Researcher: This site asks a binder to cover aromatic and aliphatic side chains while satisfying the charged groups and exposed backbone among them, across helices, strands and loops. The target is the divalent-cation tolerance protein CutA from Alphaproteobacteria, and the binder is an antibody Fv.

Target: MSDIAIVHATFASSEEAETIGRRMVEERIAACVNLLGPCTSIYRWQGKVETATEHRALFKTTPQLARELADQIAALHGYDLPVIEIWPAAAGDAVAGWIDDSTR

Starting design: VH: EVQLVQSGAEVKKPGSSVKVSCKASGGTFSKSSVSWVRQAPGQGLEWMGGIIPILDATNYAQKFQGRVTITADESTSTAYMELSSLRSEDTAVYYCARFPLTYYKRTITSWGQGTLVTVSS VL: NFMLTQPHSVSESPGKTVTISCTRSSGSIYKNPVYWYQQRPGSAPTTVIYRNSNRPSGVPDRFSGSIDSSSNSASLTISGLKTEDEADYYCQSEDSSVSYVVFGGGTKLTVL

In silico complex, binder last:
């Protein structure tokens, strides 16, 4: 097992998620992205509990690139306060090698 | 708040094209969607399509697919809508609008003043 | 794709209350925030309600918005009607799966 990083982000639309996702893979900052589709988000914002449909993505990258990936997603994200999370993870050595080879 | 100022009214012949501009000021241009909405005389509002400028991500209503092109120039904070192969039923007021992003946002929709496009022989 | 259905017209007397409905044909109304616009003749639309129930600064508190999951509909309620409220009103929602915006057909409010 070898260390990898997962970056999880939530988007207002599937088009935003796909476009940002594709760009991060094309720029080799992420090895891949999984577009998880819609979720129902329930949250408190400025004194009100609100409900909305959002779209999730999981980006897979190296531990060394995780912060840069999160920063690049935030720079492109349309939200005033985008929730972007880094999850430390482990993968089999072959998968971690592929992630390393697929990123800069 | 974002303010949207559109180009002036145009009179066009059938079969020609029109390009309407929408200049944004007083806010963030690049990350927010810019949409185009038209309203024929005595009719309701009809969404044509939109763009997210920083992503160059466009989406078009099926009715206009193939005839509409929406672009943005981030350096001038200006969006453009070009409608080709004009017909008399394309006579309408064309609005640009910035619909707010939903999650964690209190921004309201901003509307341009509208641009009358008249298509007549 | 979905449709938003509004009554063509509504009318009520000054000082009374009117409610304008907006019914979504498919997909859940509560998962896709609803916006309400007021449009007077010759003018661009202006926002009176955003994200189901919020009022922009400058909109009187007699304007309110709500949603009802059981009927899959949104409502704009205007209490204490004034003659200045006479306008066309449109609801709007999205299909975030395809970044598609839909408007209701519009409702003409007459204040008699």
């Amino acid at each position: 097992m070898s260390d990898i990083a997962i970056v999880h982000a939530t988007f207002a639309s599937s088009e935003e998620a796909e476009t940002i996702g594709r760009r991060m893979v094309e720029e080799r900052i992420a090895a891949c992205v999984n577009l998880l589709g819609p979720c129902t988000s329930i949250y408190r914002w400025q004194g009100k509990v609100e409900t909305a449909t959002e779209h999730r993505a999981l980006f897979k990258t190296t531990p060394q690139l995780a912060r840069e990936l999160a920063d690049q997603i935030a720079a492109l994200h349309g939200y005033d306060l985008p929730v972007i999370e880094i999850w430390p993870a482990a993968a089999g050595d072959a998968v971690a090698g592929w992630i390393d080879d697929s990123t800069r | 708040e974002v303010q949207l100022v559109q180009s002036g009214a145009e009179v066009k012949k059938p079969g020609s094209s029109v390009k309407v501009s929408c200049k944004a000021s007083g806010g963030t241009f690049s990350k927010s969607s810019v949409s185009w909405v038209r309203q024929a005389p005595g009719q309701g509002l009809e969404w044509m399509g939109g763009i997210i400028p920083i992503l160059d991500a466009t989406n078009y209503a099926q009715k206009f697919q193939g005839r509409v092109t929406i672009t943005a120039d981030e350096s001038t904070s200006t969006a453009y809508m070009e409608l080709s192969s004009l017909r008399s039923e394309d006579t309408a007021v064309y609005y640009c609008a910035r619909f707010p992003l939903t999650y964690y946002k209190r921004t309201i929709t901003s509307w341009g003043q509208g641009t009358l496009v008249t298509v007549s022989s | 794709n979905f449709m938003l259905t509004q009554p063509h017209s509504v009318s009520e007397s000054p000082g009374k209350t009117v409610t304008i409905s907006c019914t979504r044909s498919s997909g859940s109304i509560y998962k896709n925030p609803v916006y309400w616009y007021q449009q007077r003749p010759g003018s661009a639309p202006t926002t009176v309600i955003y994200r189901n129930s919020n009022r922009p600064s400058g909109v009187p508190d007699r304007f309110s918005g709500s949603i009802d999951s059981s009927s899959n509909s949104a409502s704009l309620t205007i209490s204490g009607l004034k003659t200045e409220d006479e306008a066309d009103y449109y609801c709007q929602s999205e299909d975030s799966s395809v970044s598609y915006v839909v408007f209701g057909g519009g409702t003409k409010l007459t204040v008699l």

Modeller: The structures and every shift in binding come from computation, with nothing measured. H: and L: mark the binder's heavy and light chains, and unprefixed residues are the target's. Numbering runs sequentially along each chain. Each round is compared with the incumbent, the best design so far.

Researcher: What comes of I to Y at position H:54 with K to S at position L:31?

Modeller: The pair is predicted to bind far worse. H:I54, in CDR-H2, rests on L76, while L:K31, in CDR-L1, hydrogen-bonds to T40 and, through its backbone, to T53. The variant cannot be placed reliably, and neither substitution can be blamed alone.

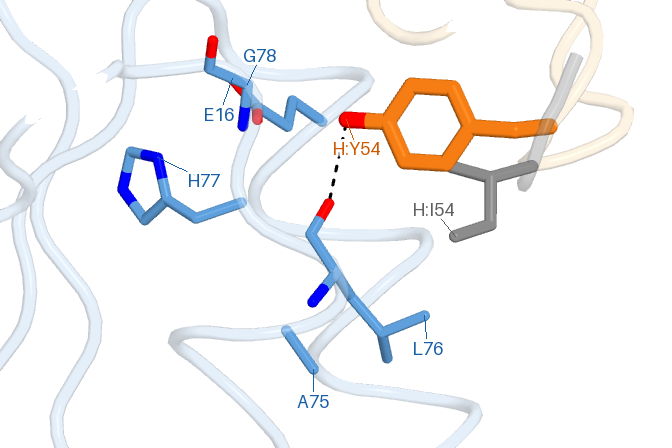
I to Y at position H:54 near A75, L76 and H77, with the old side chain gray, the new one orange and target residues blue. Only one of the repeated predictions is pictured each time, with dashes for its possible hydrogen bonds; a bond that most other predictions lack is treated as absent in the text.

Researcher: And K to M at position H:31 with N to D at position L:54?

Modeller: That design is much less likely to bind, by the model. H:K31, in CDR-H1, hydrogen-bonds to the helical backbone at A74 and A75, and L:N54, in CDR-L2, to K48. Methionine lacks lysine's donor group, a plausible cost, but the new pose is uncertain.

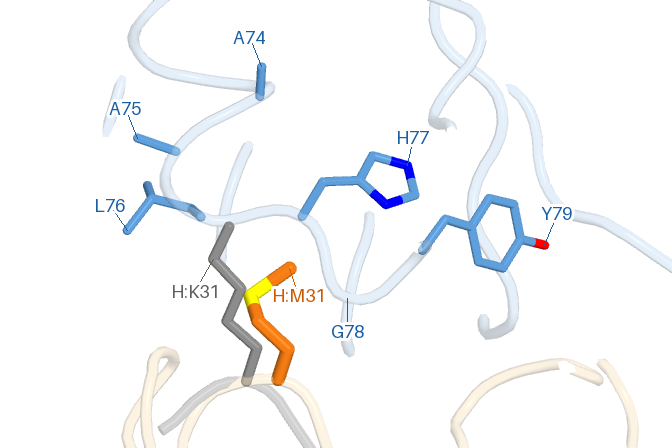
K to M at position H:31 near A74 and A75, overlaid on the earlier pose.

Researcher: What about K to W at position H:105, in CDR-H3?

Modeller: It is expected to reduce affinity sharply. The lysine only grazes W45, G78 and D80. An indole may be too bulky here, though there is no dependable pose to confirm that.

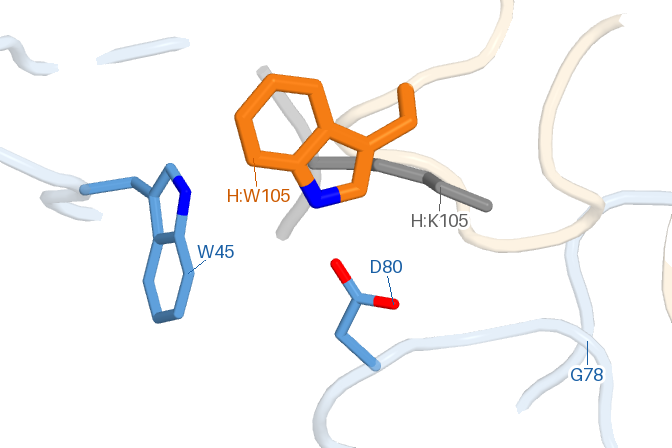
K to W at position H:105 near W45, G78 and D80, overlaid on the earlier pose.

Researcher: How does K to Y at position H:31 fare?

Modeller: It is predicted to bind far worse, with no clear placement. This round isolates the position, suggesting that lysine's flexible amine suits the backbone at A74 and A75 better than a ring does.

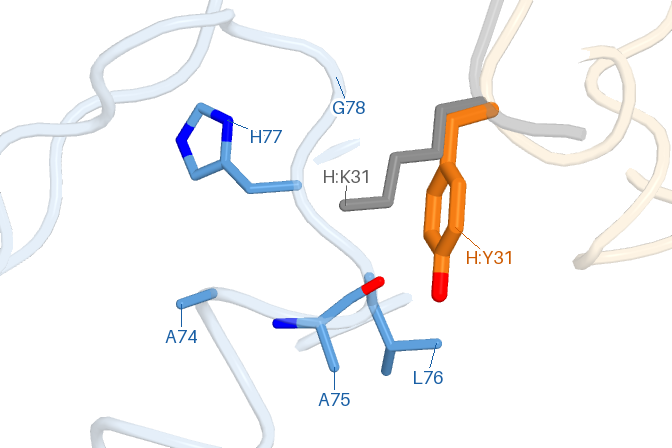
K to Y at position H:31 near A74 and A75, overlaid on the earlier pose.

Researcher: Take R to Y at position H:106 with Y to Q at position L:30.

Modeller: Binding becomes much less likely, by the model. In the incumbent, H:R106 lies against Q46 and L:Y30 against T51. Losing either the charge or the CDR-L1 ring could matter, and the variant's own contacts are unresolved.

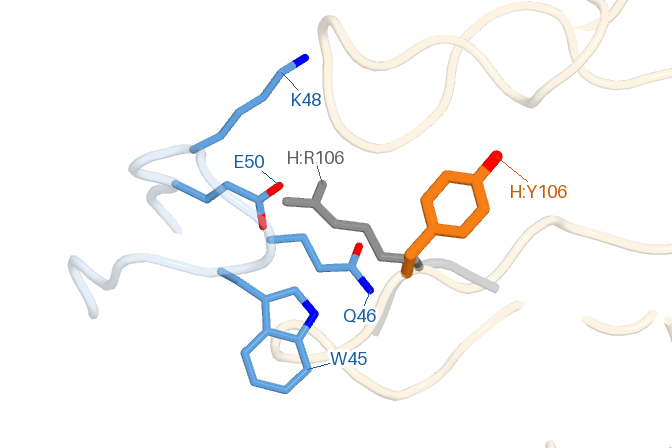
R to Y at position H:106 near W45, Q46 and E50.

Researcher: And S to R at position L:99, in CDR-L3?

Modeller: A large drop in affinity is expected. The serine touches and hydrogen-bonds to E15. Arginine could in principle pair with that glutamate, yet no trustworthy pose emerges, so size may matter more here than complementary charge.

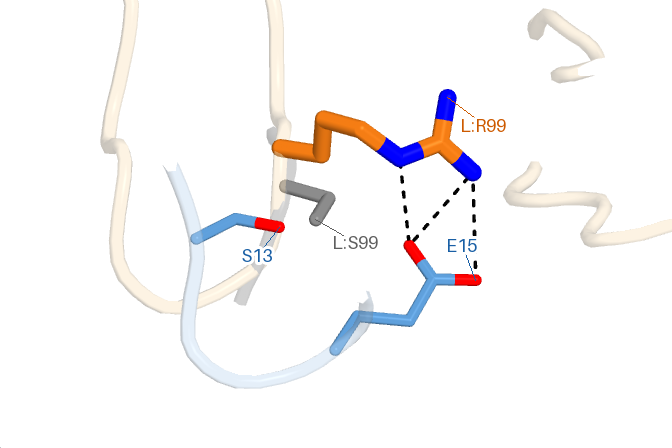
S to R at position L:99 near S13 and E15.

Researcher: What of K to L at position H:31 with Y to F at position H:103?

Modeller: Together they are predicted to bind far worse. H:Y103, in CDR-H3, sits against Y43 and E54, and phenylalanine removes only its hydroxyl. The pose is undetermined, and losing the H:K31 hydrogen bonds might account for the result by itself.

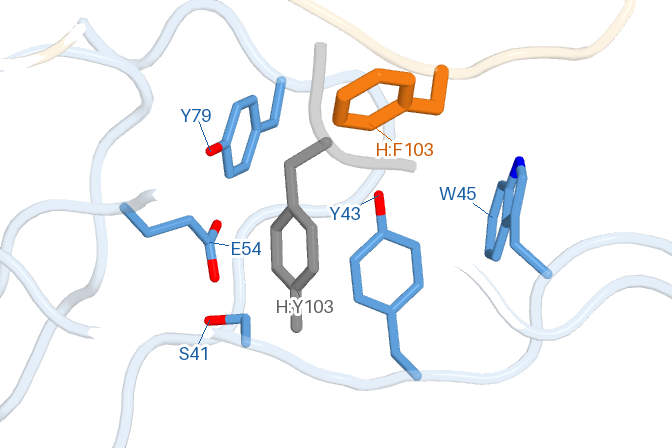
Y to F at position H:103 near Y43, E54 and Y79, overlaid on the earlier pose.

Researcher: And Y to P at position H:103?

Modeller: This is predicted to bind far better and becomes the incumbent. Proline keeps the contacts with Y43 and E54 and adds Y79. Its neighbours engage too: H:T102 meets Y79, and the backbones of H:K105 and H:R106 hydrogen-bond to W45 and D80, respectively. Proline restricts backbone rotation, so it probably holds CDR-H3 in a shape that fits this aromatic patch.

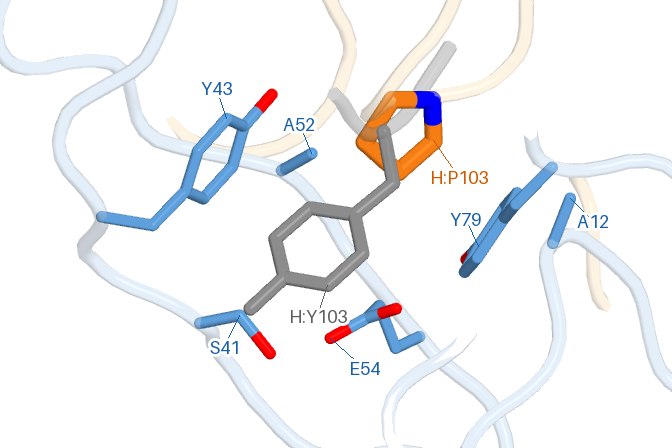
Y to P at position H:103 near Y43, E54 and Y79.

Researcher: What follows from T to G at position H:102 with S to D at position L:97?

Modeller: The pair is expected to enhance affinity, and both carry forward. Glycine gives up most of threonine's contact with A12 and Y79, while H:Y104 picks up V83. L:D97 keeps the backbone hydrogen bond to S14 and bonds to the target's H55, as L:S96 loses its bond there. A carboxylate may suit that histidine, or glycine may let CDR-H3 settle; the round cannot separate them.

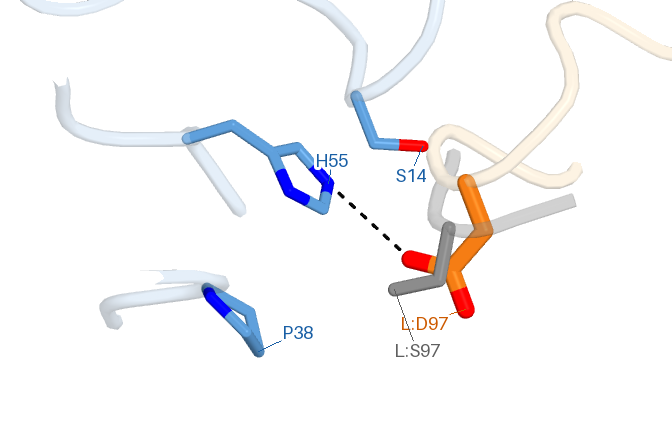
S to D at position L:97 near the target's S14, P38 and H55.

Researcher: How about Y to D at position H:104 with D to N at position L:97?

Modeller: That variant is far less likely to bind, by the model. H:Y104 nestles among Y43, W45, Y79 and V83. Aspartate retains only Y79 of these and, despite bonding to the backbone of D80, sits near its negative charge. L:N97 also loses the bond to the target's H55. Lost packing and repulsion seem likely causes, although either substitution may contribute.

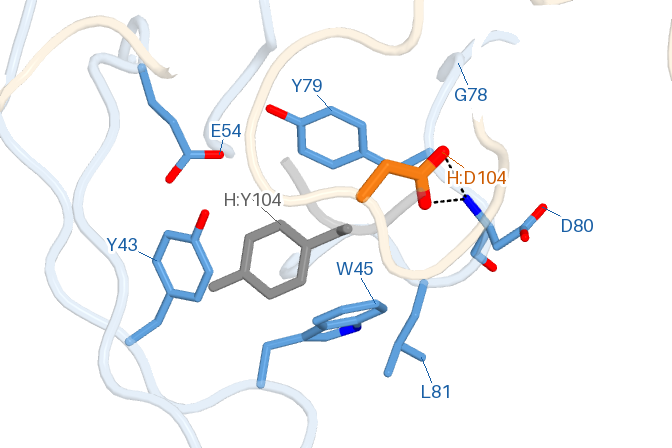
Y to D at position H:104 near Y43, W45, Y79 and D80.

Researcher: And I to D at position H:54 with N to E at position L:54?

Modeller: Predicted binding is much worse. L:E54 forms a salt bridge with K48 and the H:D54 backbone bonds to R23, but isoleucine's contact with L76 disappears, as does that of H:Y104 with V83. The new polar contacts apparently fail to repay the lost hydrophobic ones.

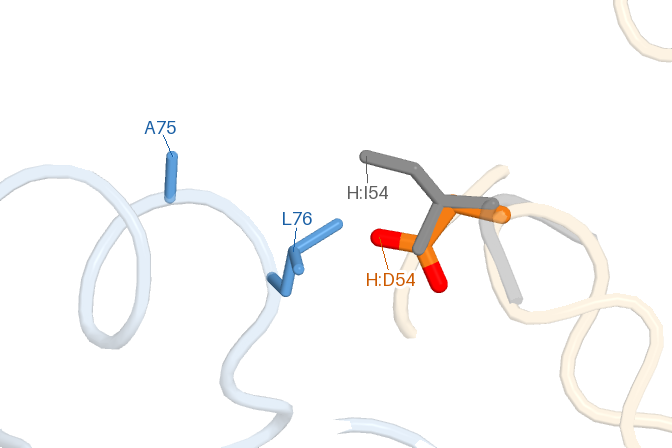
I to D at position H:54 near A75 and L76.

Researcher: What about L to H at position H:55 with Y to F at position L:30?

Modeller: They are expected to reduce affinity greatly. Histidine still touches leucine's partners T19, I20 and L76, even bonding to the L76 backbone, and L:F30 stays on T51. H:Y104 loses V83. A polar ring may fit poorly between these helices, though the missing tyrosine hydroxyl could also count.

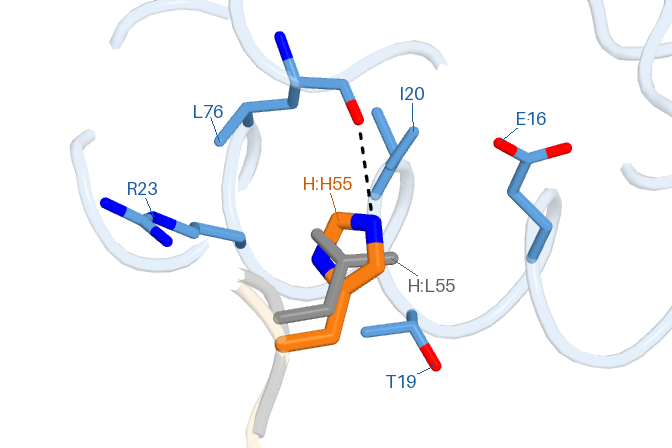
L to H at position H:55 near T19, I20 and L76.

Researcher: And T to V at position H:58?

Modeller: Predicted binding is about the same, so the incumbent stays. Either side chain merely brushes E15, suggesting that the hydroxyl contributes little at this edge of CDR-H2.

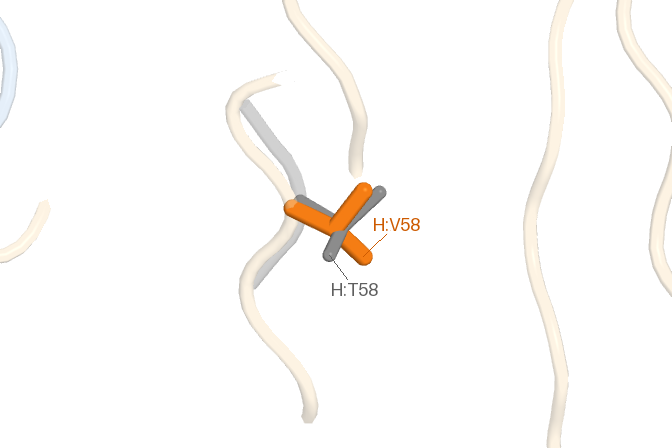
T to V at position H:58, with no target residue close enough to draw.

Researcher: How does K to W at position L:31 do?

Modeller: It is much less likely to bind, by the model. Tryptophan lies against T40 and T51, but the hydrogen bonds to T40 and T53 vanish, including the backbone pairing. Its bulk probably pushes CDR-L1 out of register with the target strand.

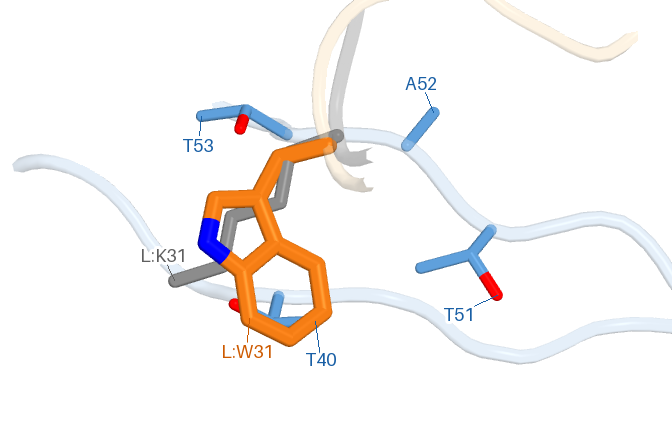
K to W at position L:31 near T40, T51 and T53.

Researcher: And R to P at position H:106?

Modeller: It is predicted to bind far worse. The arginine now touches W45 and D80, and its backbone hydrogen-bonds to D80. Proline keeps only the packing against D80, and L:S53 loses a bond to K48. Proline has neither a backbone NH nor arginine's reach, which plausibly explains the local losses.

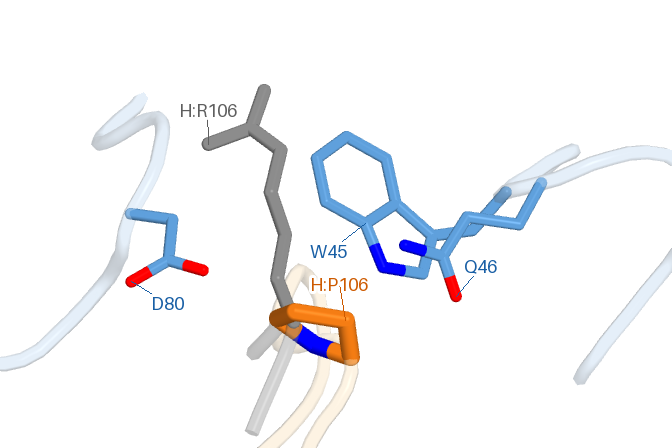
R to P at position H:106 near W45, Q46 and D80.

Researcher: What does L to F at position H:55 do?

Modeller: It is expected to reduce affinity steeply. Phenylalanine touches the same T19, I20 and L76, while H:K31 shifts its bond from the backbone of A74 to that of H77. These contacts hardly explain so large a loss. Taken with histidine, the result suggests that flat rings fit less well than branched leucine.

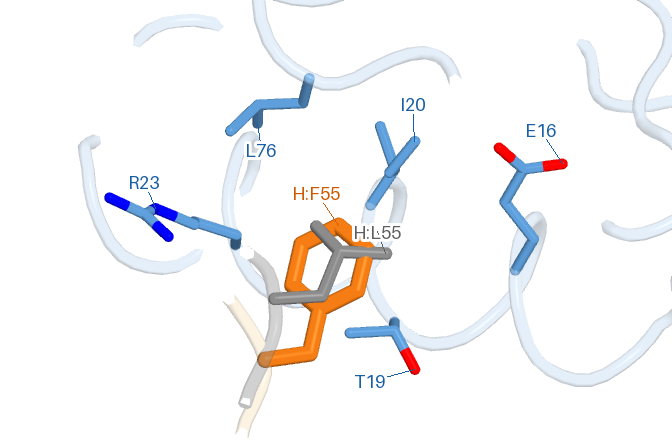
L to F at position H:55 near T19, I20 and L76.

Researcher: Take R to P at position H:106 with K to R at position L:31.

Modeller: The pair is predicted to bind worse, though less severely than the proline alone. H:P106 again loses W45 and the bond to D80, whereas L:R31 preserves lysine's bonds to T40 and T53. Arginine may soften the loss, but its contacts do not show why.

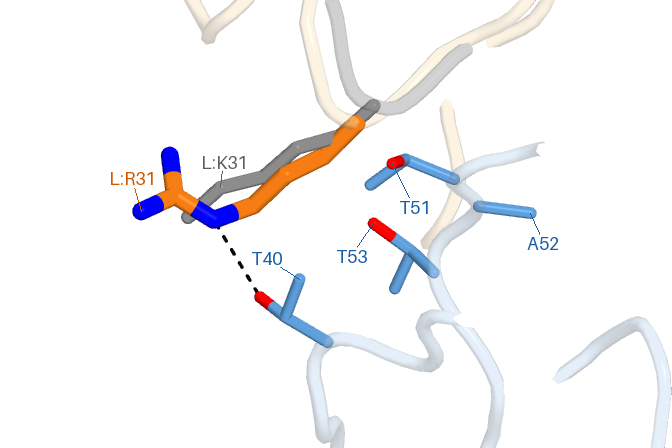
K to R at position L:31 near T40, T51 and T53.

Researcher: And K to H at position H:105?

Modeller: It is more likely to bind, by the model, and becomes the incumbent. Histidine keeps the backbone bond to W45 and the contact with Y79, drops lysine's bond to G78, and H:Y104 now reaches L81. A compact ring may fit where the larger tryptophan does not, although that comparison involves an earlier form of the loop.

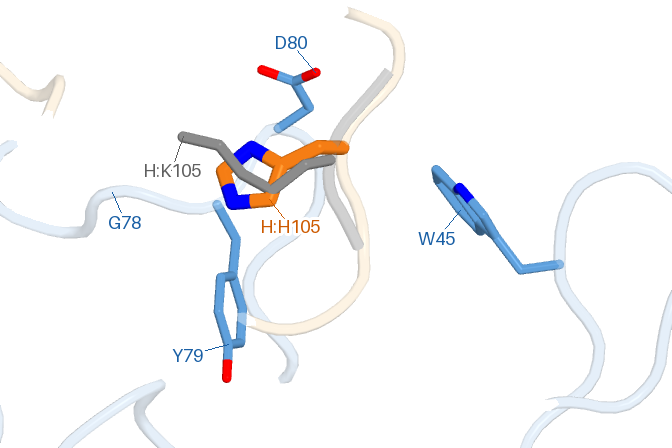
K to H at position H:105 near W45, G78, Y79 and D80.

Researcher: Which design ranks highest overall?

Modeller: The one carrying H:G102, H:P103, H:H105 and L:D97. It is predicted to bind far better than the start, with a confidently modelled interface.

Its sequence: VH: EVQLVQSGAEVKKPGSSVKVSCKASGGTFSKSSVSWVRQAPGQGLEWMGGIIPILDATNYAQKFQGRVTITADESTSTAYMELSSLRSEDTAVYYCARFPLGPYHRTITSWGQGTLVTVSS VL: NFMLTQPHSVSESPGKTVTISCTRSSGSIYKNPVYWYQQRPGSAPTTVIYRNSNRPSGVPDRFSGSIDSSSNSASLTISGLKTEDEADYYCQSEDSDVSYVVFGGGTKLTVL

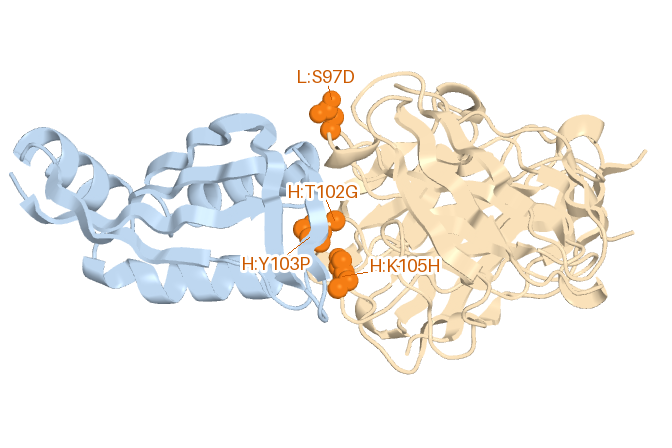
The whole final complex, with the target pale blue, the binder pale orange and side chains that differ from the start as orange spheres.

Researcher: So what does this target want from a binder?

Modeller: The predictions favor a CDR-H3 shaped to the patch around Y43, W45 and Y79. Proline at H:103 gives the clearest gain, alongside an aromatic H:Y104, a compact ring at H:105, and an H:R106 whose backbone can bond to D80. Glycine at H:102 and aspartate at L:97 are supported only as a pair.

On the helices, they favor branched aliphatic side chains at H:54 and H:55, and lysine at H:31 to reach the target backbone. In the light chain, they favor a slender hydrogen-bond donor at L:31 that preserves the pairing with T53, and a small polar residue at L:99.

They argue against rings at H:55, tyrosine at H:31, tryptophan at H:105 or L:31, arginine at L:99 and proline at H:106. Acids at H:54 and H:104 also look unfavorable, though that evidence comes from paired substitutions.